Client: The target is the transcriptional regulator MraZ from Alphaproteobacteria: MFVSTYEGAIDAKGRVSIPAPFRAALGGSSRVFVWQAPDGSGALEGGGEELMELYRETLAELPLQSPIREAIVTCIIAASAELKIDDTGRVKLPEDLCEAGELSGKIKFSGQMDSFRIWNPERFSLHQMRMRSIVTAPETLDAFASAYNRVRQRRMAAGRGGEGS

The starting minibinder is: SKRARFRNQHIAQVLTEASVFWFRSSGSEELALAELKKLAAELRELFKDNPEALEFIDKREKKTKAIVEKLAQ

This is the structural model for those sequences.
Amino acid sequence: MFVSTYEGAIDAKGRVSIPAPFRAALGGSSRVFVWQAPDGSGALEGGGEELMELYRETLAELPLQSPIREAIVTCIIAASAELKIDDTGRVKLPEDLCEAGELSGKIKFSGQMDSFRIWNPERFSLHQMRMRSIVTAPETLDAFASAYNRVRQRRMAAGRGGEGS
Amino acid sequence: SKRARFRNQHIAQVLTEASVFWFRSSGSEELALAELKKLAAELRELFKDNPEALEFIDKREKKTKAIVEKLAQ
Repeated sequence: MFVSTYEGAIDAKGRVSIPAPFRAALGGSSRVFVWQAPDGSGALEGGGEELMELYRETLAELPLQSPIREAIVTCIIAASAELKIDDTGRVKLPEDLCEAGELSGKIKFSGQMDSFRIWNPERFSLHQMRMRSIVTAPETLDAFASAYNRVRQRRMAAGRGGEGS
Repeated sequence: SKRARFRNQHIAQVLTEASVFWFRSSGSEELALAELKKLAAELRELFKDNPEALEFIDKREKKTKAIVEKLAQ
């Protein structure tokens, strides 16, 4: 699981060090997939083979002719660069991805649970500011609390249906 | 300027989208305008050494205030 935010840097050749906790979340694999986040945030997004398999299974739940399926394949699967993490824990980002993310000098890594993001620091600050405003709004807190309670209820039912843990 | 256009677009998202979200989620013009003022102050601190950004923040805050006031009518 990818969590927390880490500081990093990108060199003139486009190399970045993947944070050690994120390499651990990749299960020690030397393969990572990176694409431009499709949400317009200006981040790059990355994940391991496990995430790509989850995407494959997820896409299999959609009709073959679904416009949603084609959009995900085009924007994530086909757009992904498969990169190798070297012996020192670094990957070389393709130049077009560095340009898309405006990555030079200092960068930020943020965990996204099943994936992580790579940020220009100014873009990260703007995104974080917007997200903090949304998360503190009354409707957001109520919606999260409701979802949290539904999950707790399902877990209590599953515990009764199984043995006592 | 290309970086500046991206920056300004996202400053606008911070100010306008979040403030409108606050209005719709709270039903309160007062709370939305308070959040707008808070966001503008945070943006001014982030860009305190960037006069072009500060000018855009000022313009966009005024525009967003007018949008929120219109929504509340």

How does it sit?

Consultant: Every structure and binding effect discussed here is computed, not measured. The binder lays two helices against the target. Along helix 1, F6 and H10 meet the target's G40 loop, V14 and E17 face its helix around L126 and R130, and F21 and W22 cover its stretch from S133 to P138. Helix 2 runs alongside, touching the target between E122 and S133.

Client: The first trial is E17Y, in helix 1, where the glutamate forms a salt bridge with target R130. What happens?

Consultant: It is predicted to weaken binding greatly. No reliable bound arrangement emerges, probably because tyrosine cannot replace the charge pairing.

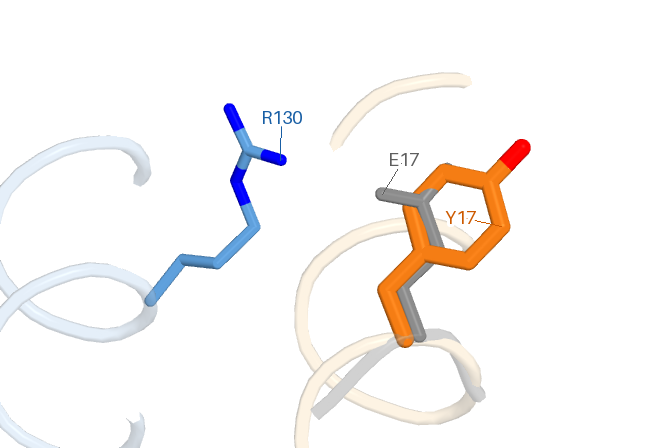
E17Y beside target R130, with the old side chain gray, the new one orange and target residues blue. Throughout, dashed lines are the polar contacts of just the one model drawn; some don't hold up in repeat predictions, and the text doesn't count them.

Client: What about E17W/A18Y, replacing that glutamate and an alanine that grazes target S133?

Consultant: By the model, this design is far less likely to bind, and its placement is uncertain. The lost charge or the added bulk could be responsible.

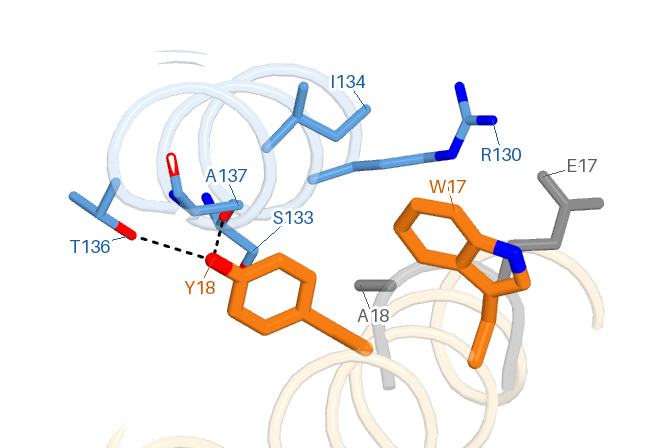
E17W/A18Y with target R130, S133, I134, T136 and A137.

Client: In helix 2, F47 rests on target E122 and L126. How does F47L fare?

Consultant: Predicted binding weakens sharply, with no dependable pose. The starting interface may need the ring's broad surface at this end.

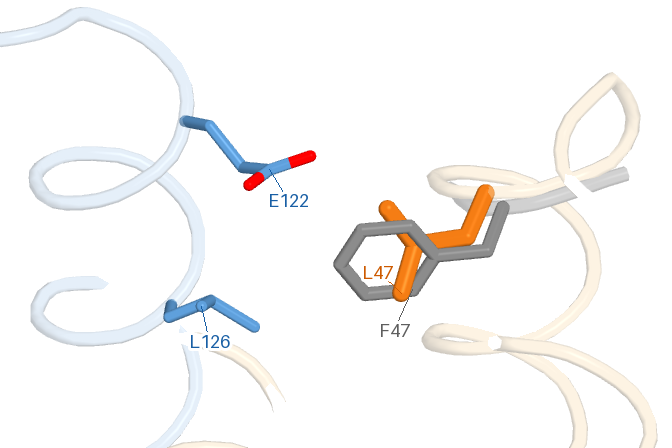
F47L with target E122 and L126.

Client: And F21M, where the helix 1 ring lies against target I134 and A137?

Consultant: That is predicted to weaken binding. Methionine reaches the same residues, while target M129 trades contact with binder V14 for L46. A flexible chain probably fits this nonpolar patch less well than a rigid ring.

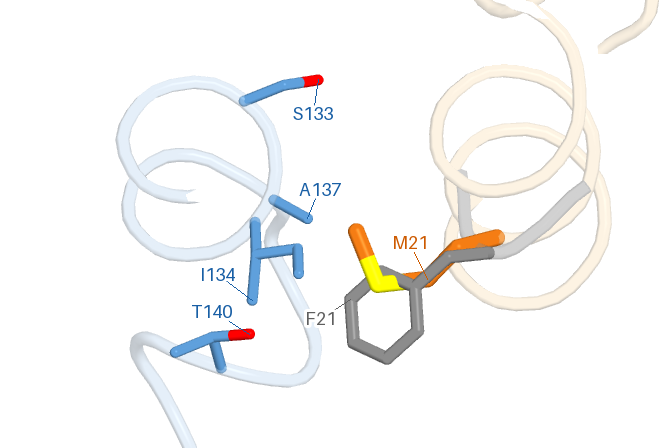
F21M with target S133, I134, A137 and T140.

Client: Q13, in helix 1, only brushes target R130. What does Q13R do?

Consultant: It is predicted to strengthen binding and becomes the incumbent, the design that further edits build on. The arginine hydrogen-bonds to the backbone of target G40 and lies against R130. Those contacts apparently outweigh having two positive charges close together.

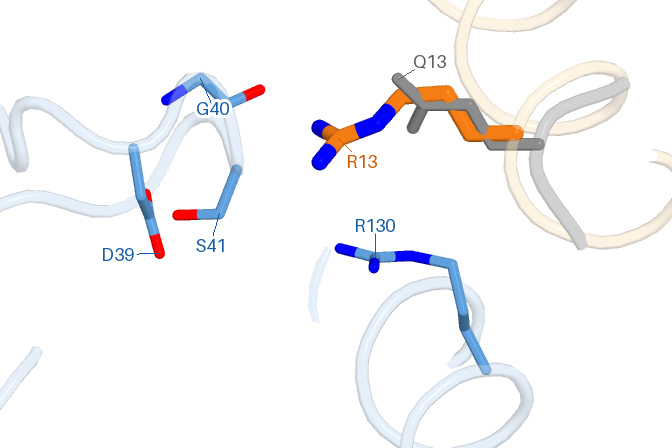
Q13R with target D39, G40, S41 and R130.

Client: Does S26T matter? This helix 1 serine hardly reaches target P138.

Consultant: Predicted binding is about unchanged, so serine stays. Threonine does settle against P138, but that peripheral contact seems to add little.

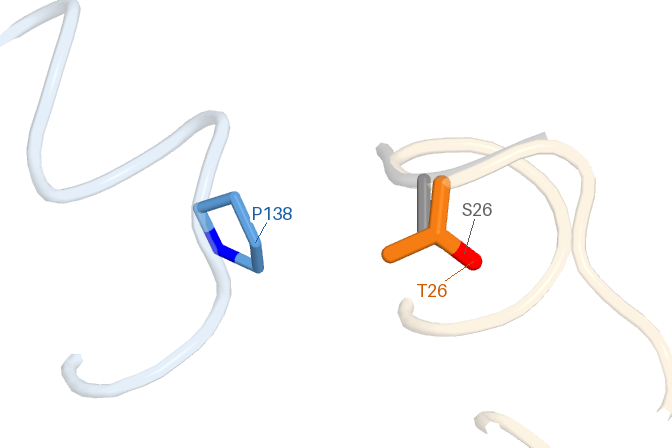
S26T beside target P138.

Client: What of F21A, at the ring covering target I134 and A137?

Consultant: The model makes it much less likely to bind and finds no convincing pose. Alanine presumably leaves bare a patch that methionine could still cover.

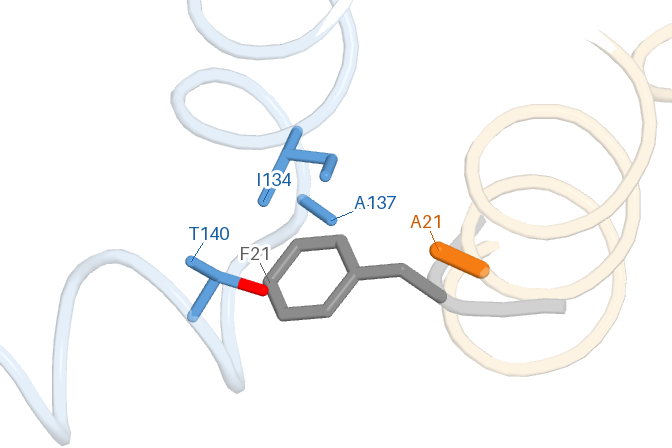
F21A with target I134, A137 and T140.

Client: Next comes A4S/L43A. A4, in helix 1, has no lasting target contact, and L43, in helix 2, leans on target M129.

Consultant: Together they are predicted to strengthen binding, and both join the incumbent. Binder S4 still has no stable partner, and A43 only skims M129. The contacts don't explain the gain, and neither edit can be credited alone.

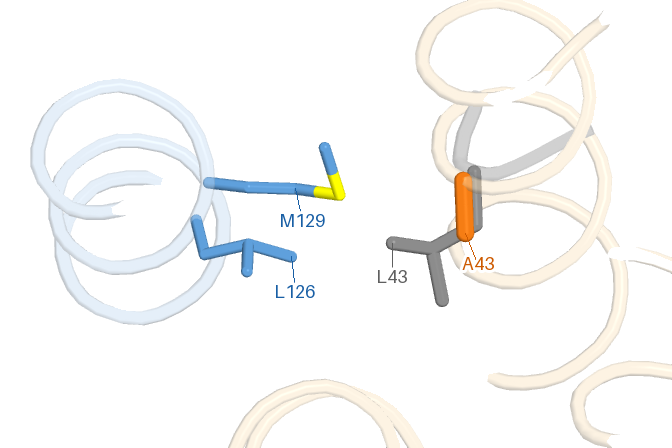
L43A with target L126 and M129.

Client: How about A18G? The alanine lightly touches target R130 and S133.

Consultant: Binding is predicted to weaken greatly. Glycine only grazes S133, and binder S25 swaps its packing against target E139 for a hydrogen bond to that residue's backbone. Glycine's flexibility may destabilize helix 1.

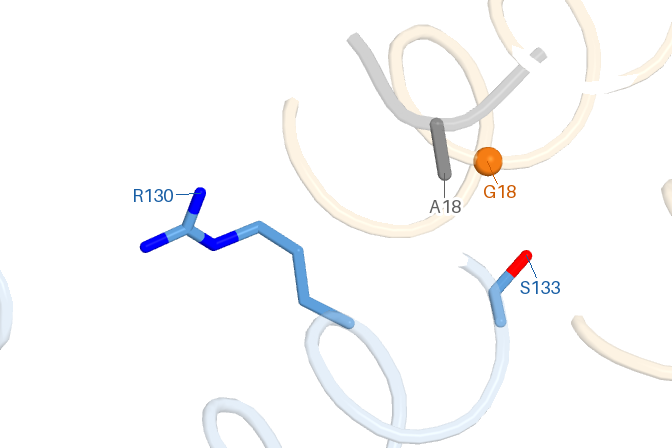
A18G with target R130 and S133.

Client: Binder H10 hydrogen-bonds to the backbone of target G40 and touches S41. What follows from H10L?

Consultant: The design is more likely to bind, by the model, and becomes the incumbent. Leucine nestles against target S41, R123 and L126. Binder R13 gains a hydrogen bond to the backbone of target D39, though binder R3 loses its salt bridge to target E102. Nonpolar packing seems to suit this spot better than histidine's hydrogen bond.

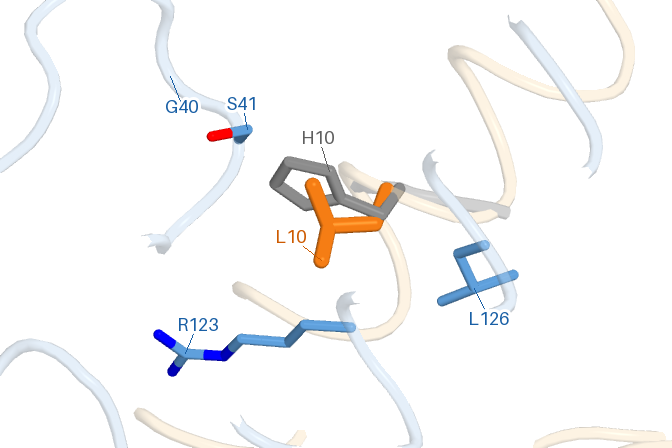
H10L with target G40, S41, R123 and L126.

Client: And S25Y, where the helix 1 serine sits against target E139?

Consultant: It is predicted to weaken binding severely. Tyrosine still touches E139, so the contacts offer no clear explanation; the ring may be too bulky there.

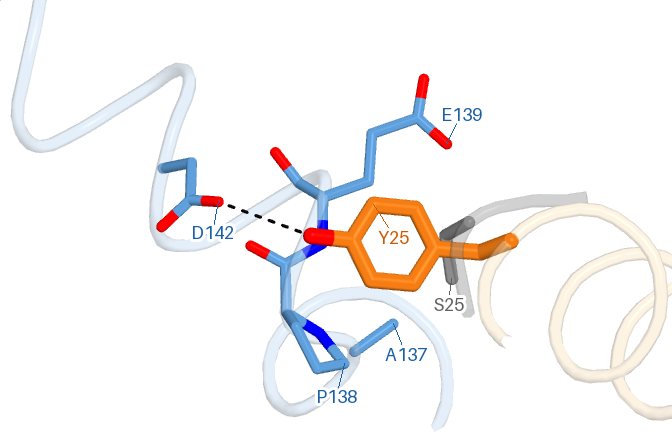
S25Y with target A137, P138, E139 and D142.

Client: What does A18P do? In the incumbent, the alanine just brushes target S133.

Consultant: It strengthens predicted binding and is carried forward. Proline presses against target R130 and S133, and binder E17 now packs against R130 too. Proline often disrupts helices, but here its compact ring may make a snugger fit.

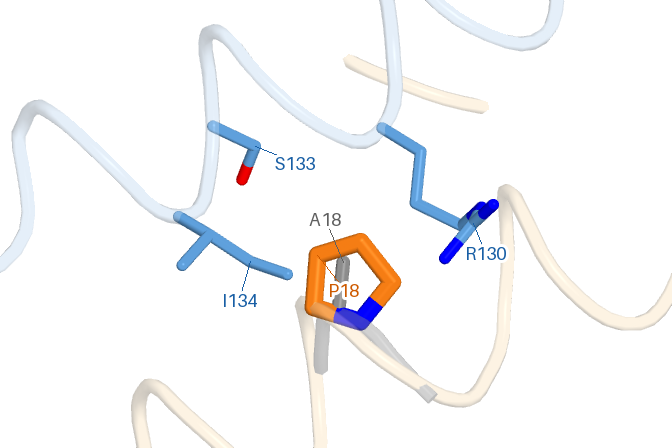
A18P with target R130, S133 and I134.

Client: F47L comes up again on this incumbent, with the ring still on target E122 and L126.

Consultant: This time the design is about as likely to bind, by the model, and F47 stays. Leucine keeps only the E122 contact. The edits adopted since the earlier trial may have made the interface less dependent on this ring.

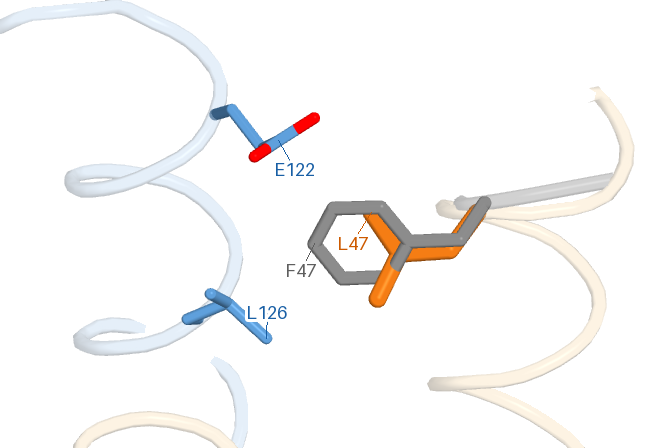
F47L beside target E122 and L126.

Client: Then W22S/F47K? W22 hydrogen-bonds to the backbone and side chain of target S133 and covers T136, A137 and P138. F47 meets target E122 and L126.

Consultant: The pair is predicted to weaken binding greatly. Lysine forms a salt bridge with E122, but serine holds no stable contact. Packing also disappears between binder E17 and target R130, and between binder L39 and target S133. Losing tryptophan is a plausible cause, though no trial isolates it.

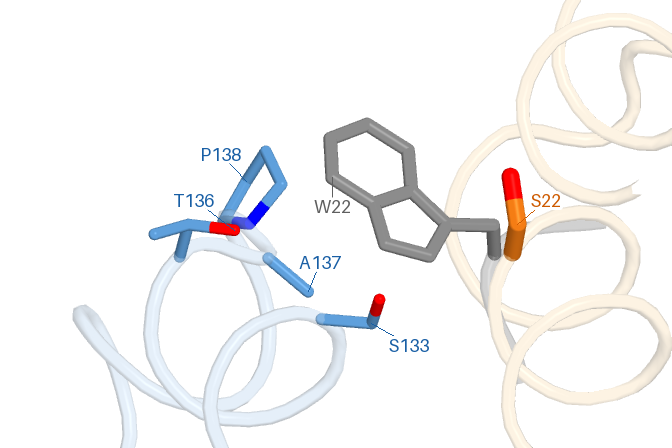
W22S with target S133, T136, A137 and P138.

Client: What about P18H, replacing the proline against target R130 and S133?

Consultant: Binding becomes far less likely, by the model. Histidine keeps both contacts, hydrogen-bonds to R130 and reaches target I134, but binder L10, E17 and L46 lose packing against target S41, R130 and M129, respectively. The larger side chain may wedge the surfaces apart.

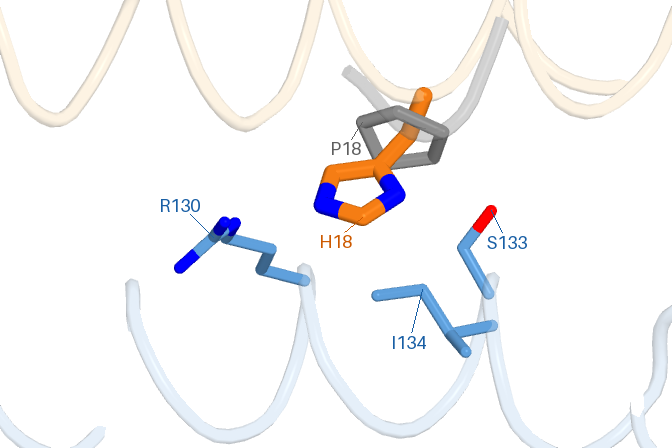
P18H with target R130, S133 and I134.

Client: Early in helix 1, R3 touches target E102. How does R3K do?

Consultant: Predicted binding holds about level, and the incumbent keeps arginine. Lysine makes the same contact, so either long, positive side chain seems adequate.

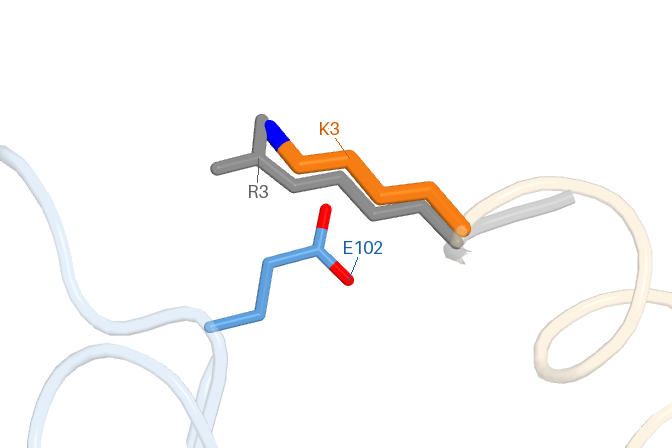
R3K beside target E102.

Client: And F6Y/V14T? F6 lies against target G42 and R123, and V14 against target L126 and M129.

Consultant: The model sees no appreciable change in binding, so neither is kept. Both positions retain their partners; tyrosine adds hydrogen bonds to the backbone of target G40 and G42, and threonine reaches target R130. Target L126 exchanges binder L10 for I11, and binder L46 leaves target M129. Gains and losses may cancel.

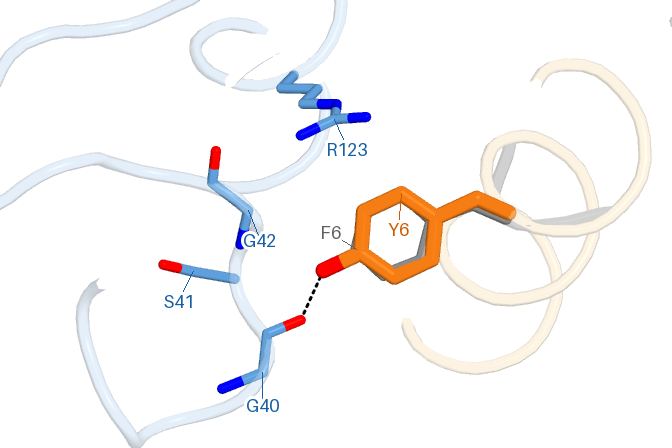
F6Y with target G40, S41, G42 and R123.

Client: Which design is best overall?

Consultant: The one carrying A4S/H10L/Q13R/A18P/L43A. It has a confidently predicted interface and is far more likely to bind than the start, by the model. Its sequence is: SKRSRFRNQLIARVLTEPSVFWFRSSGSEELALAELKKLAAEARELFKDNPEALEFIDKREKKTKAIVEKLAQ

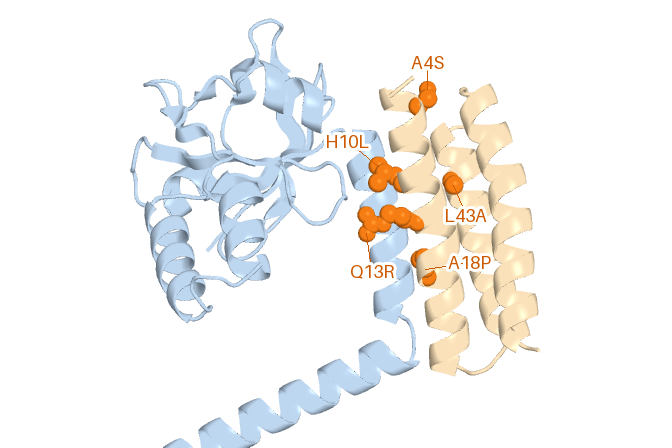
The final complex, with the target pale blue, the binder pale orange and side chains that differ from the start as orange spheres.

Client: So what does this target want from a binder?

Consultant: The predictions favor an interface carried mainly by helix 1. That means glutamate at 17 to pair with target R130, an aromatic ring at 21 over target I134 and A137, leucine at 10 against target R123 and L126, and arginine at 13 reaching the backbone of target D39 and G40. Compact proline does best among the residues tried at 18. Tryptophan at 22 looks worth keeping, though that evidence comes from a paired edit. On helix 2, phenylalanine at 47 is the safer choice, with leucine tolerated only in the improved design.

They disfavor aromatics in place of binder E17, a smaller residue at 21, glycine or bulky rings at 18, and tyrosine at 25. Added contacts alone do not ensure stronger predicted binding, especially when they displace packing elsewhere.